The target is a bacterial phosphohistidine phosphatase, and the binder is a nanobody (VHH) of 121 residues.

Target sequence: MRTLIVLRHAKAAQVPGLADRDRPLTERGERDAGRVGDEIRALGYEPDLVLCSPSLRTRRTAELAFPDRSVSFERDIYEAYADDLLALVRLQDPEAETLVLCGHNPGVHELALGLAGGDYGFRPGAFAVIQTGSAWVDLWPGEGRLVTHWDPKQA

Starting design: QVQLQESGGGLVQPGGSLRLSCAASGRDFRHATKSWFRQAPGKEREFVAVALSSGDSAFYADSVQGRFTVSRDDAKNTVYLQMNSLKPEDTAVYYCAIYDYISDDDIDTYWGQGTQVTVSS

Residues are numbered sequentially along each chain, with no antibody numbering scheme. Every structure and binding effect here is a computed estimate that only experiments could confirm.

The starting nanobody meets the target with all three CDRs and part of its framework. T33 in CDR1 and S53 in CDR2 hydrogen-bond to the target's E110, while F59 in CDR2 lies across a largely helical patch that includes target A82, D83, L111 and G114. In CDR3, Y99 and Y101 meet the target's H109, and D104 and D105 form salt bridges, the first with target R8 and R23, the second with target K11. Framework residues F37, F47 and W111 cover the target's surface from L113 to D119. Each new design is made from the best so far, the incumbent, and compared with it.

What happens with H31F, in CDR1? The design is superior by the score and becomes the incumbent. Neither histidine nor phenylalanine makes lasting contact with the target, and the only addition is a touch between binder D62 and target G142. An effect on the loop's shape is possible, but the contacts do not explain the gain.

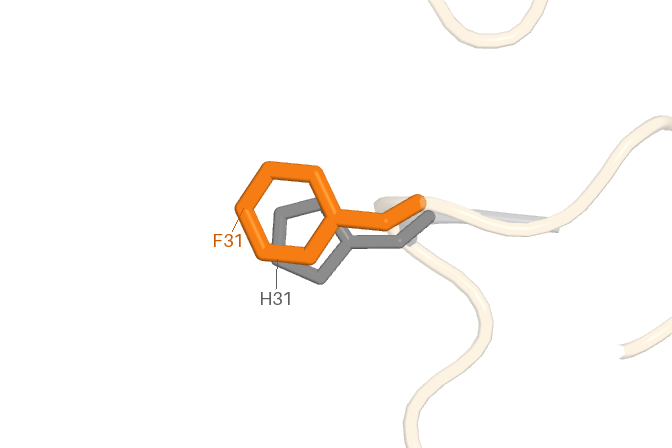
H31F, with no target residue near enough to draw; close-ups show the old side chain in gray, the new in orange and target residues in blue. Only one of the repeated predictions is pictured each time, with dashes for its possible hydrogen bonds; only those that persist from model to model count as bonds in the text.

How does Y101Q, in CDR3, compare? It is about level by the score, so the incumbent stays. The tyrosine rests against target N105, P106 and H109 and hydrogen-bonds to H109. Glutamine gives all that up for a hydrogen bond to target R8, while binder T33 switches from target E110 to H109. The new bonds may offset the loss of the ring.

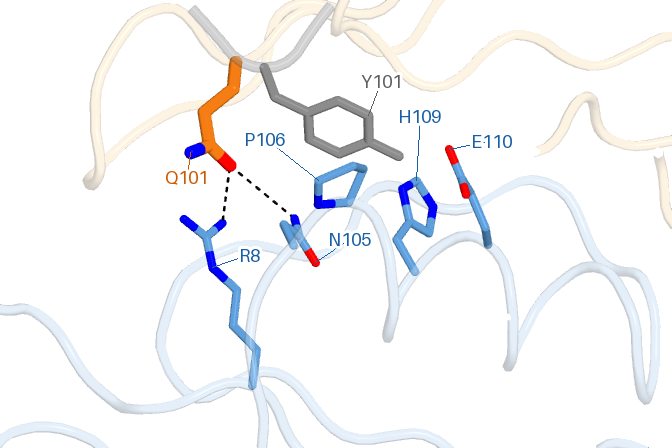
Y101Q with target R8, N105, P106, H109 and E110.

What does V50R do in CDR2? The design is far inferior by the score. Valine only grazes the target's E110 and G114, whereas arginine reaches the backbone of target L113 and G118 and forms hydrogen bonds there. However, binder F47 loses its contact with target L113 and G114. The long, charged side chain probably crowds a neighbor out of a good fit.

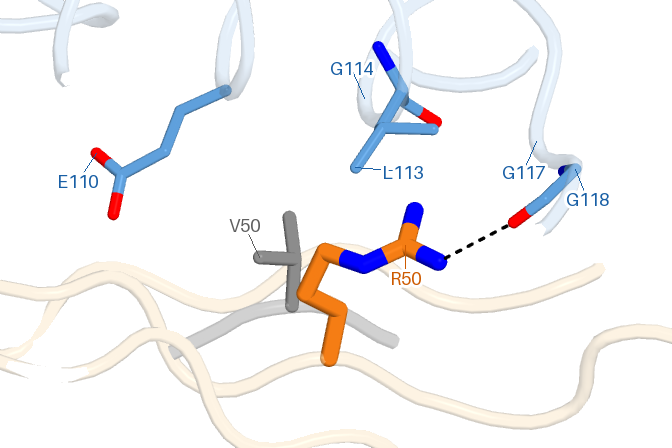
V50R with target E110, L113, G114, G117 and G118.

And V50Y/A51Y, two adjacent CDR2 mutations? By the score, this pair is far inferior. The binder's Y50 presses against target E110, L113 and G114, while its Y51 finds no regular partner. In the framework, F37 comes away from target G118 and D119, and F47 from target L113. The two mutations cannot be separated, but the pattern resembles V50R and suggests little room for bulk at binder position 50.

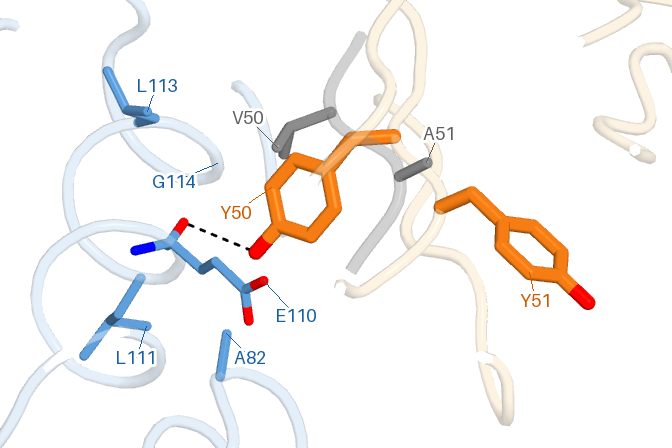
V50Y/A51Y with target A82, E110, L111, L113 and G114.

How does A51S/S53R, also in CDR2, fare? It is far inferior by the score. Binder position 51 only brushes target E110 with either side chain. At position 53, serine bonds to E110 through both its backbone and its hydroxyl; arginine keeps the backbone bond alone and leans on target P106. An opposite charge nearby does not guarantee a salt bridge. The lost hydroxyl is a plausible cause, though the mutations are tested together.

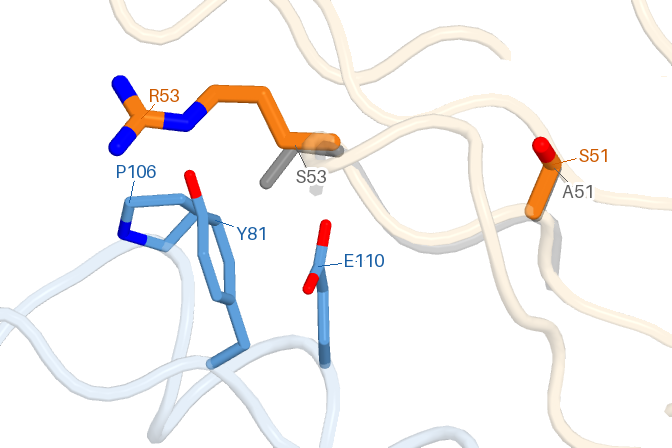
A51S/S53R with target Y81, P106 and E110.

What comes of T33S, in CDR1? The design is inferior by the score, and threonine stays. Both residues touch and hydrogen-bond to the target's E110, so the contacts offer no explanation. Threonine's extra methyl group may fill space or steady the hydroxyl's orientation.

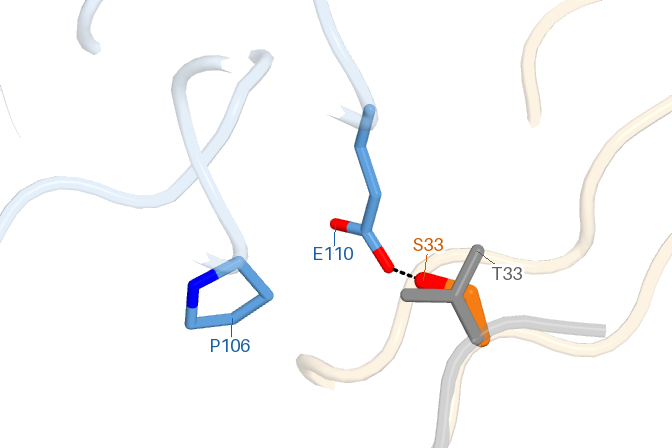
T33S with target P106 and E110.

Where does S57M, in CDR2, leave the design? It ends up far inferior by the score. In the incumbent, serine makes only glancing contact with target D83, while methionine spreads over target A82, D83 and P141. The nanobody also settles into a different position: its F59 picks up target A116, G117 and G142, and its F47 leaves target L113 and G114. The added local contact seems to come at the expense of the overall fit.

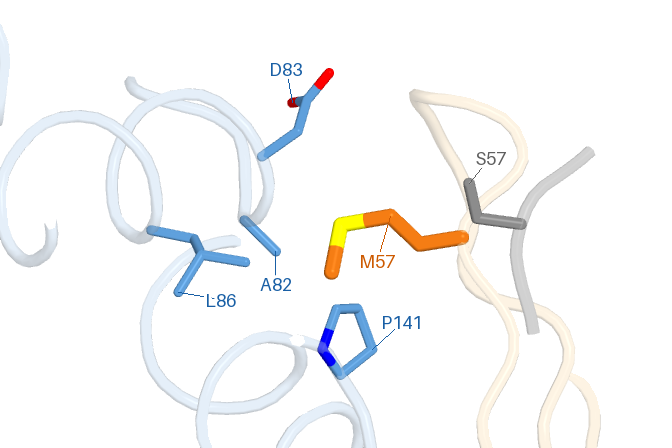
S57M with target A82, D83, L86 and P141, the old binder overlaid on the new pose.

What is the effect of Y99F/Y101I, in CDR3? The design is roughly even by the score and is not carried forward. The binder's ring at position 99 keeps target H109 but trades L113 for the target loop at D119, Y120 and G121. Isoleucine at binder position 101 gives up the tyrosine's contacts and just skims target R8, while binder T33 again bonds to target H109. As with Y101Q, this incumbent appears able to make up for the missing tyrosine.

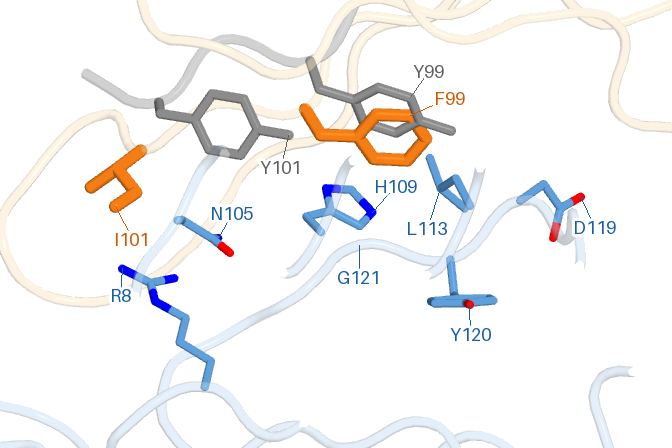
Y99F/Y101I with target R8, N105, H109, L113, D119, Y120 and G121.

What about T33K/D104W, which alters CDR1 and CDR3 together? The score puts it down as far inferior. The prediction finds no reliable placement for the nanobody, so there are no new contacts to read. The design removes the threonine that bonds to target E110 and the aspartate that pairs with target R8 and R23, putting much larger side chains in both places. Either mutation, or both, could be responsible.

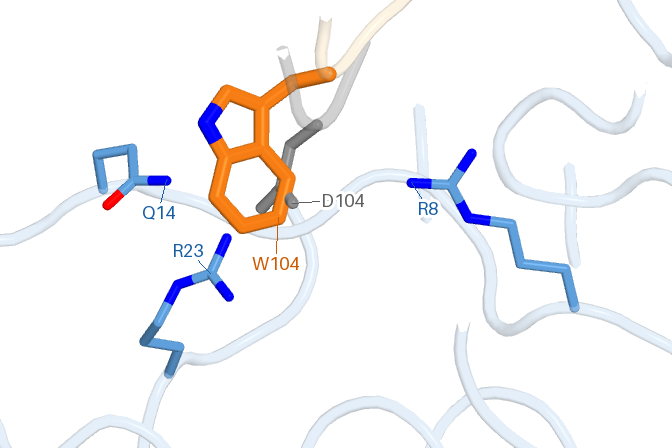
D104W, from T33K/D104W, with target R8, Q14 and R23.

How does D104P/I107V, in CDR3, turn out? It is superior by the score and takes over as the incumbent. Proline forfeits the salt bridges to target R8 and R23, making only light contact with target R8, Q14 and P124. Valine keeps the isoleucine's contact with target F122 but loses G121, and binder D106 now meets target R123. Proline restricts the backbone and may hold the loop in a useful shape, although neither mutation can take the credit alone. Evidently the design can do without those salt bridges.

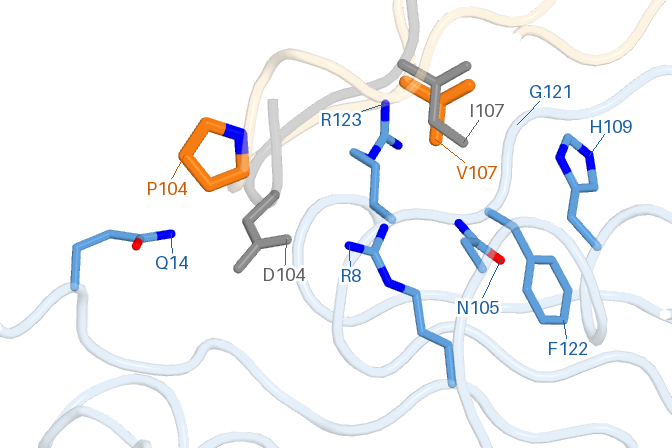
D104P/I107V with target R8, Q14, N105, H109, G121, F122 and R123.

What follows from S103N, next door in CDR3? By the score it is superior, and it joins H31F and D104P/I107V in the incumbent. Neither serine nor asparagine engages the target consistently. Elsewhere, binder T33 moves its hydrogen bond from target E110 to H109, and binder V50 closes in on target E110. Those shifts also accompany Y101Q without a gain, so they do not account for the result; an indirect effect through the loop is one possibility.

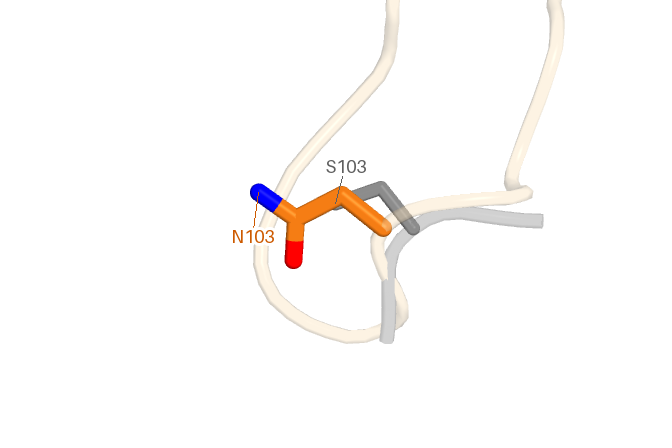
S103N, with no target residue near enough to draw.

How does S53R/D106W, spanning CDR2 and CDR3, perform? This design is far inferior by the score. Arginine again loses the serine's side-chain bond to target E110, along with its contact with target Y81. In the incumbent, the binder's D106 forms salt bridges with target R123 and K153, whereas tryptophan merely rests against R123. Each mutation removes a polar interaction, and this design cannot show how the cost divides.

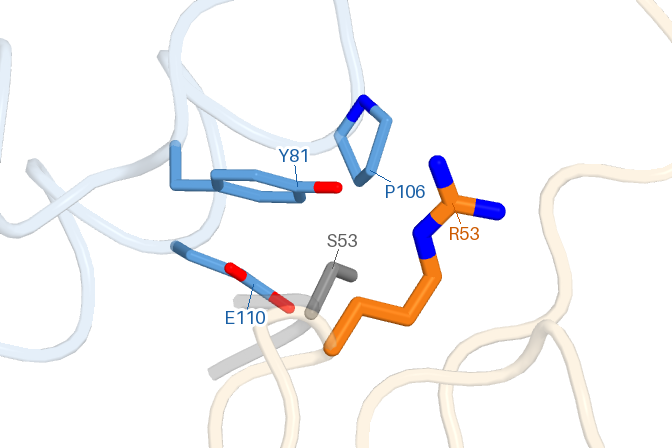
S53R, from S53R/D106W, with target Y81, P106 and E110.

What does S54D bring to CDR2? It proves inferior by the score. Both side chains touch the target's Y81, but serine also hydrogen-bonds to target D83. Aspartate replaces that bond with a negative charge beside another negative charge, and the repulsion is the likely cost.

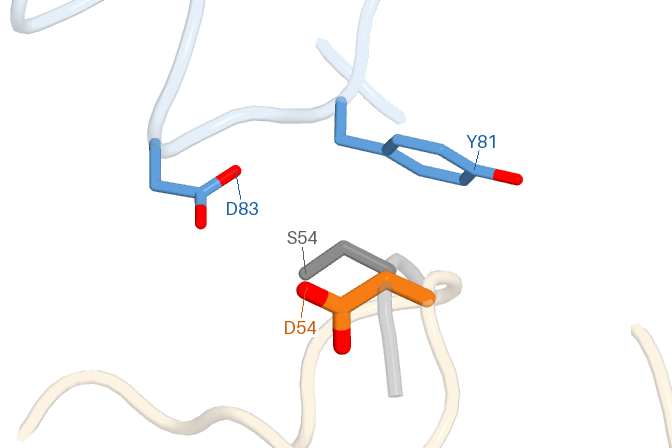
S54D with target Y81 and D83.

And if the mutations are L52W/Y101I, in CDR2 and CDR3? The result is far inferior by the score, and no dependable binding arrangement emerges. In the incumbent, L52 sits against target D83, while Y101 touches target N105, H109 and F122 and hydrogen-bonds to H109 and the F122 backbone. Y101I is tolerated alongside Y99F, which casts suspicion on the bulky tryptophan. That comparison involves an earlier incumbent, however, and the tyrosine may matter more now.

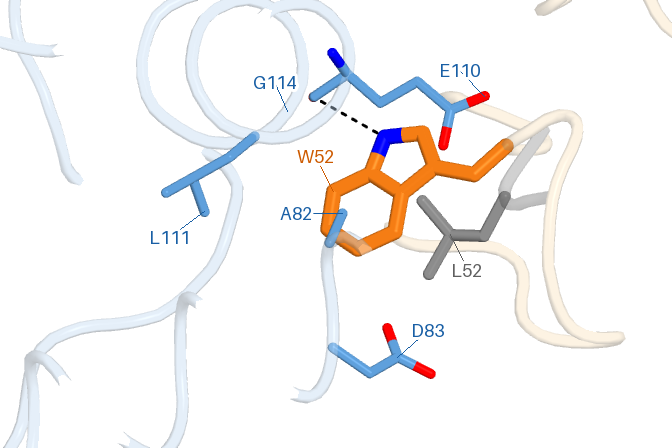
L52W, from L52W/Y101I, with target A82, D83, E110, L111 and G114.

Where does F31D/Y99S, in CDR1 and CDR3, stand? It is inferior by the score. The binder's F31 only grazes target P106, and aspartate there makes no persistent contact. Its Y99 lies against target H109, Y120 and G121 and hydrogen-bonds to target D119, while serine scarcely reaches H109. Losing the ring's coverage could explain the drop, but so could giving up the phenylalanine that helped earlier.

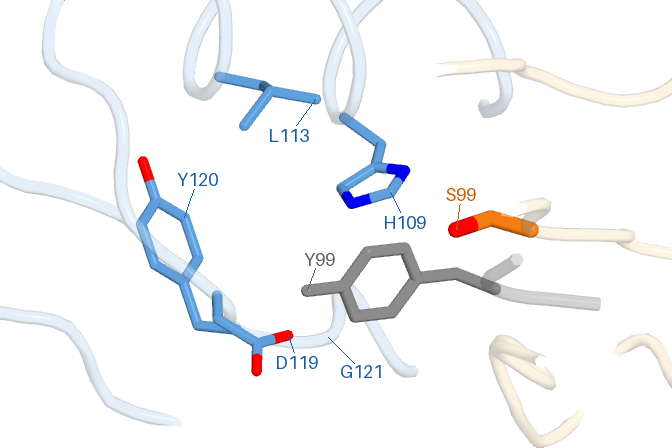
Y99S, from F31D/Y99S, with target H109, L113, D119, Y120 and G121.

What does D106W do on its own in CDR3? Alone, it is far inferior by the score. Tryptophan touches target R123 but cannot replace the aspartate's salt bridges to R123 and K153, and binder R45 also loses its salt bridge to target D119. This mutation is therefore enough for a large drop without S53R, which suggests that this basic patch favors a negative partner.

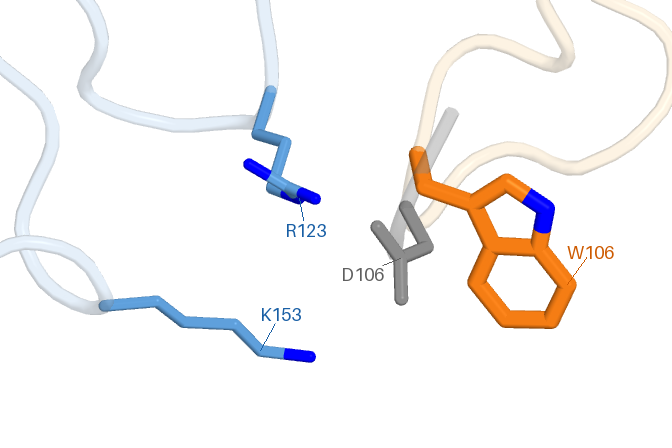
D106W with target R123 and K153.

How does F59I, in CDR2, measure up? By the score, the design is far inferior. Phenylalanine spans the target's A82, D83, L86, L111, G114 and P141, while isoleucine retains only G114 and P141. Both are hydrophobic, but the branched side chain apparently cannot cover the patch as a broad, flat ring does.

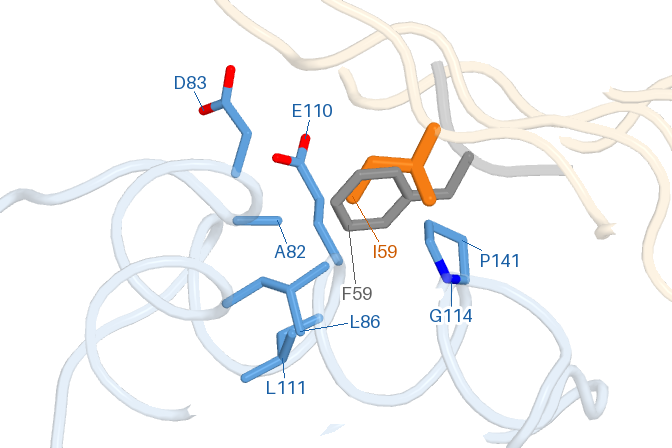
F59I with target A82, D83, L86, E110, L111, G114 and P141.

What happens with F59L at the same position? It too is far inferior by the score, so the incumbent stays. Leucine branches farther from the backbone than isoleucine, yet it is likewise left with just target G114 and P141, and binder F37 loses target D119. The two designs together point to the ring's size and shape as what matters here.

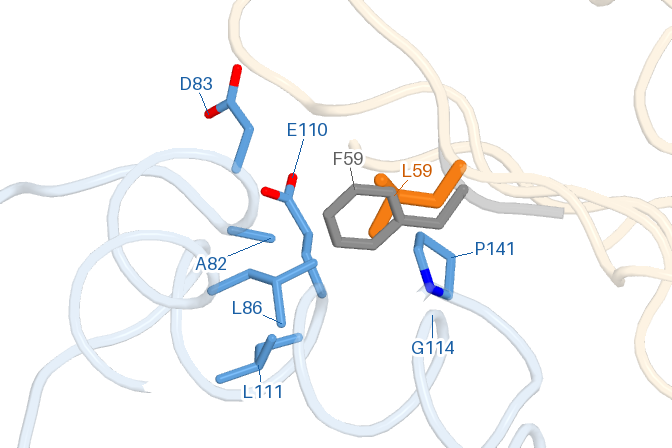
F59L with target A82, D83, L86, E110, L111, G114 and P141.

The best design overall carries H31F/S103N/D104P/I107V. It is far superior to the starting design by the score, and its interface is predicted with confidence.

Final design: QVQLQESGGGLVQPGGSLRLSCAASGRDFRFATKSWFRQAPGKEREFVAVALSSGDSAFYADSVQGRFTVSRDDAKNTVYLQMNSLKPEDTAVYYCAIYDYINPDDVDTYWGQGTQVTVSS

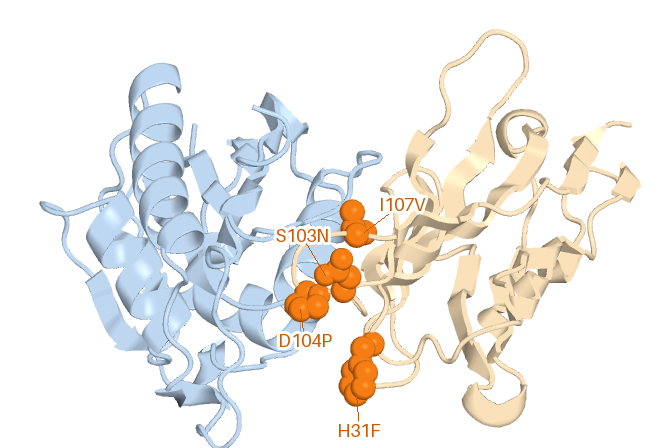
The whole final complex, with the target in pale blue, the binder in pale orange and the side chains that differ from the start as orange spheres.

What, then, does this target want from a binder? The predictions favor phenylalanine at binder position 59, covering the patch around target A82, L86 and L111, and aspartate at 106, facing target R123 and K153. They favor small hydroxyl-bearing residues along the target's helices: binder T33 by H109, S53 by E110 and S54 by D83, though S53 is never changed alone. Binder position 50 seems to need a compact side chain that leaves framework F47 and F37 seated on the target from L113 to D119. The binder's Y99 and Y101 flank target H109, with some apparent room for substitution, and its D105 and R45 form salt bridges with target K11 and D119, although neither of those two is varied.

The predicted gains come from residues with little direct contact or a modest footprint: binder F31, N103 and the pair of P104 and V107, which may act through loop shape. The predictions argue against long or bulky side chains at binder positions 50 and 57, and possibly 52, against an acid beside target D83, and against trading the ring at 59 for isoleucine or leucine or the charge at 106 for tryptophan.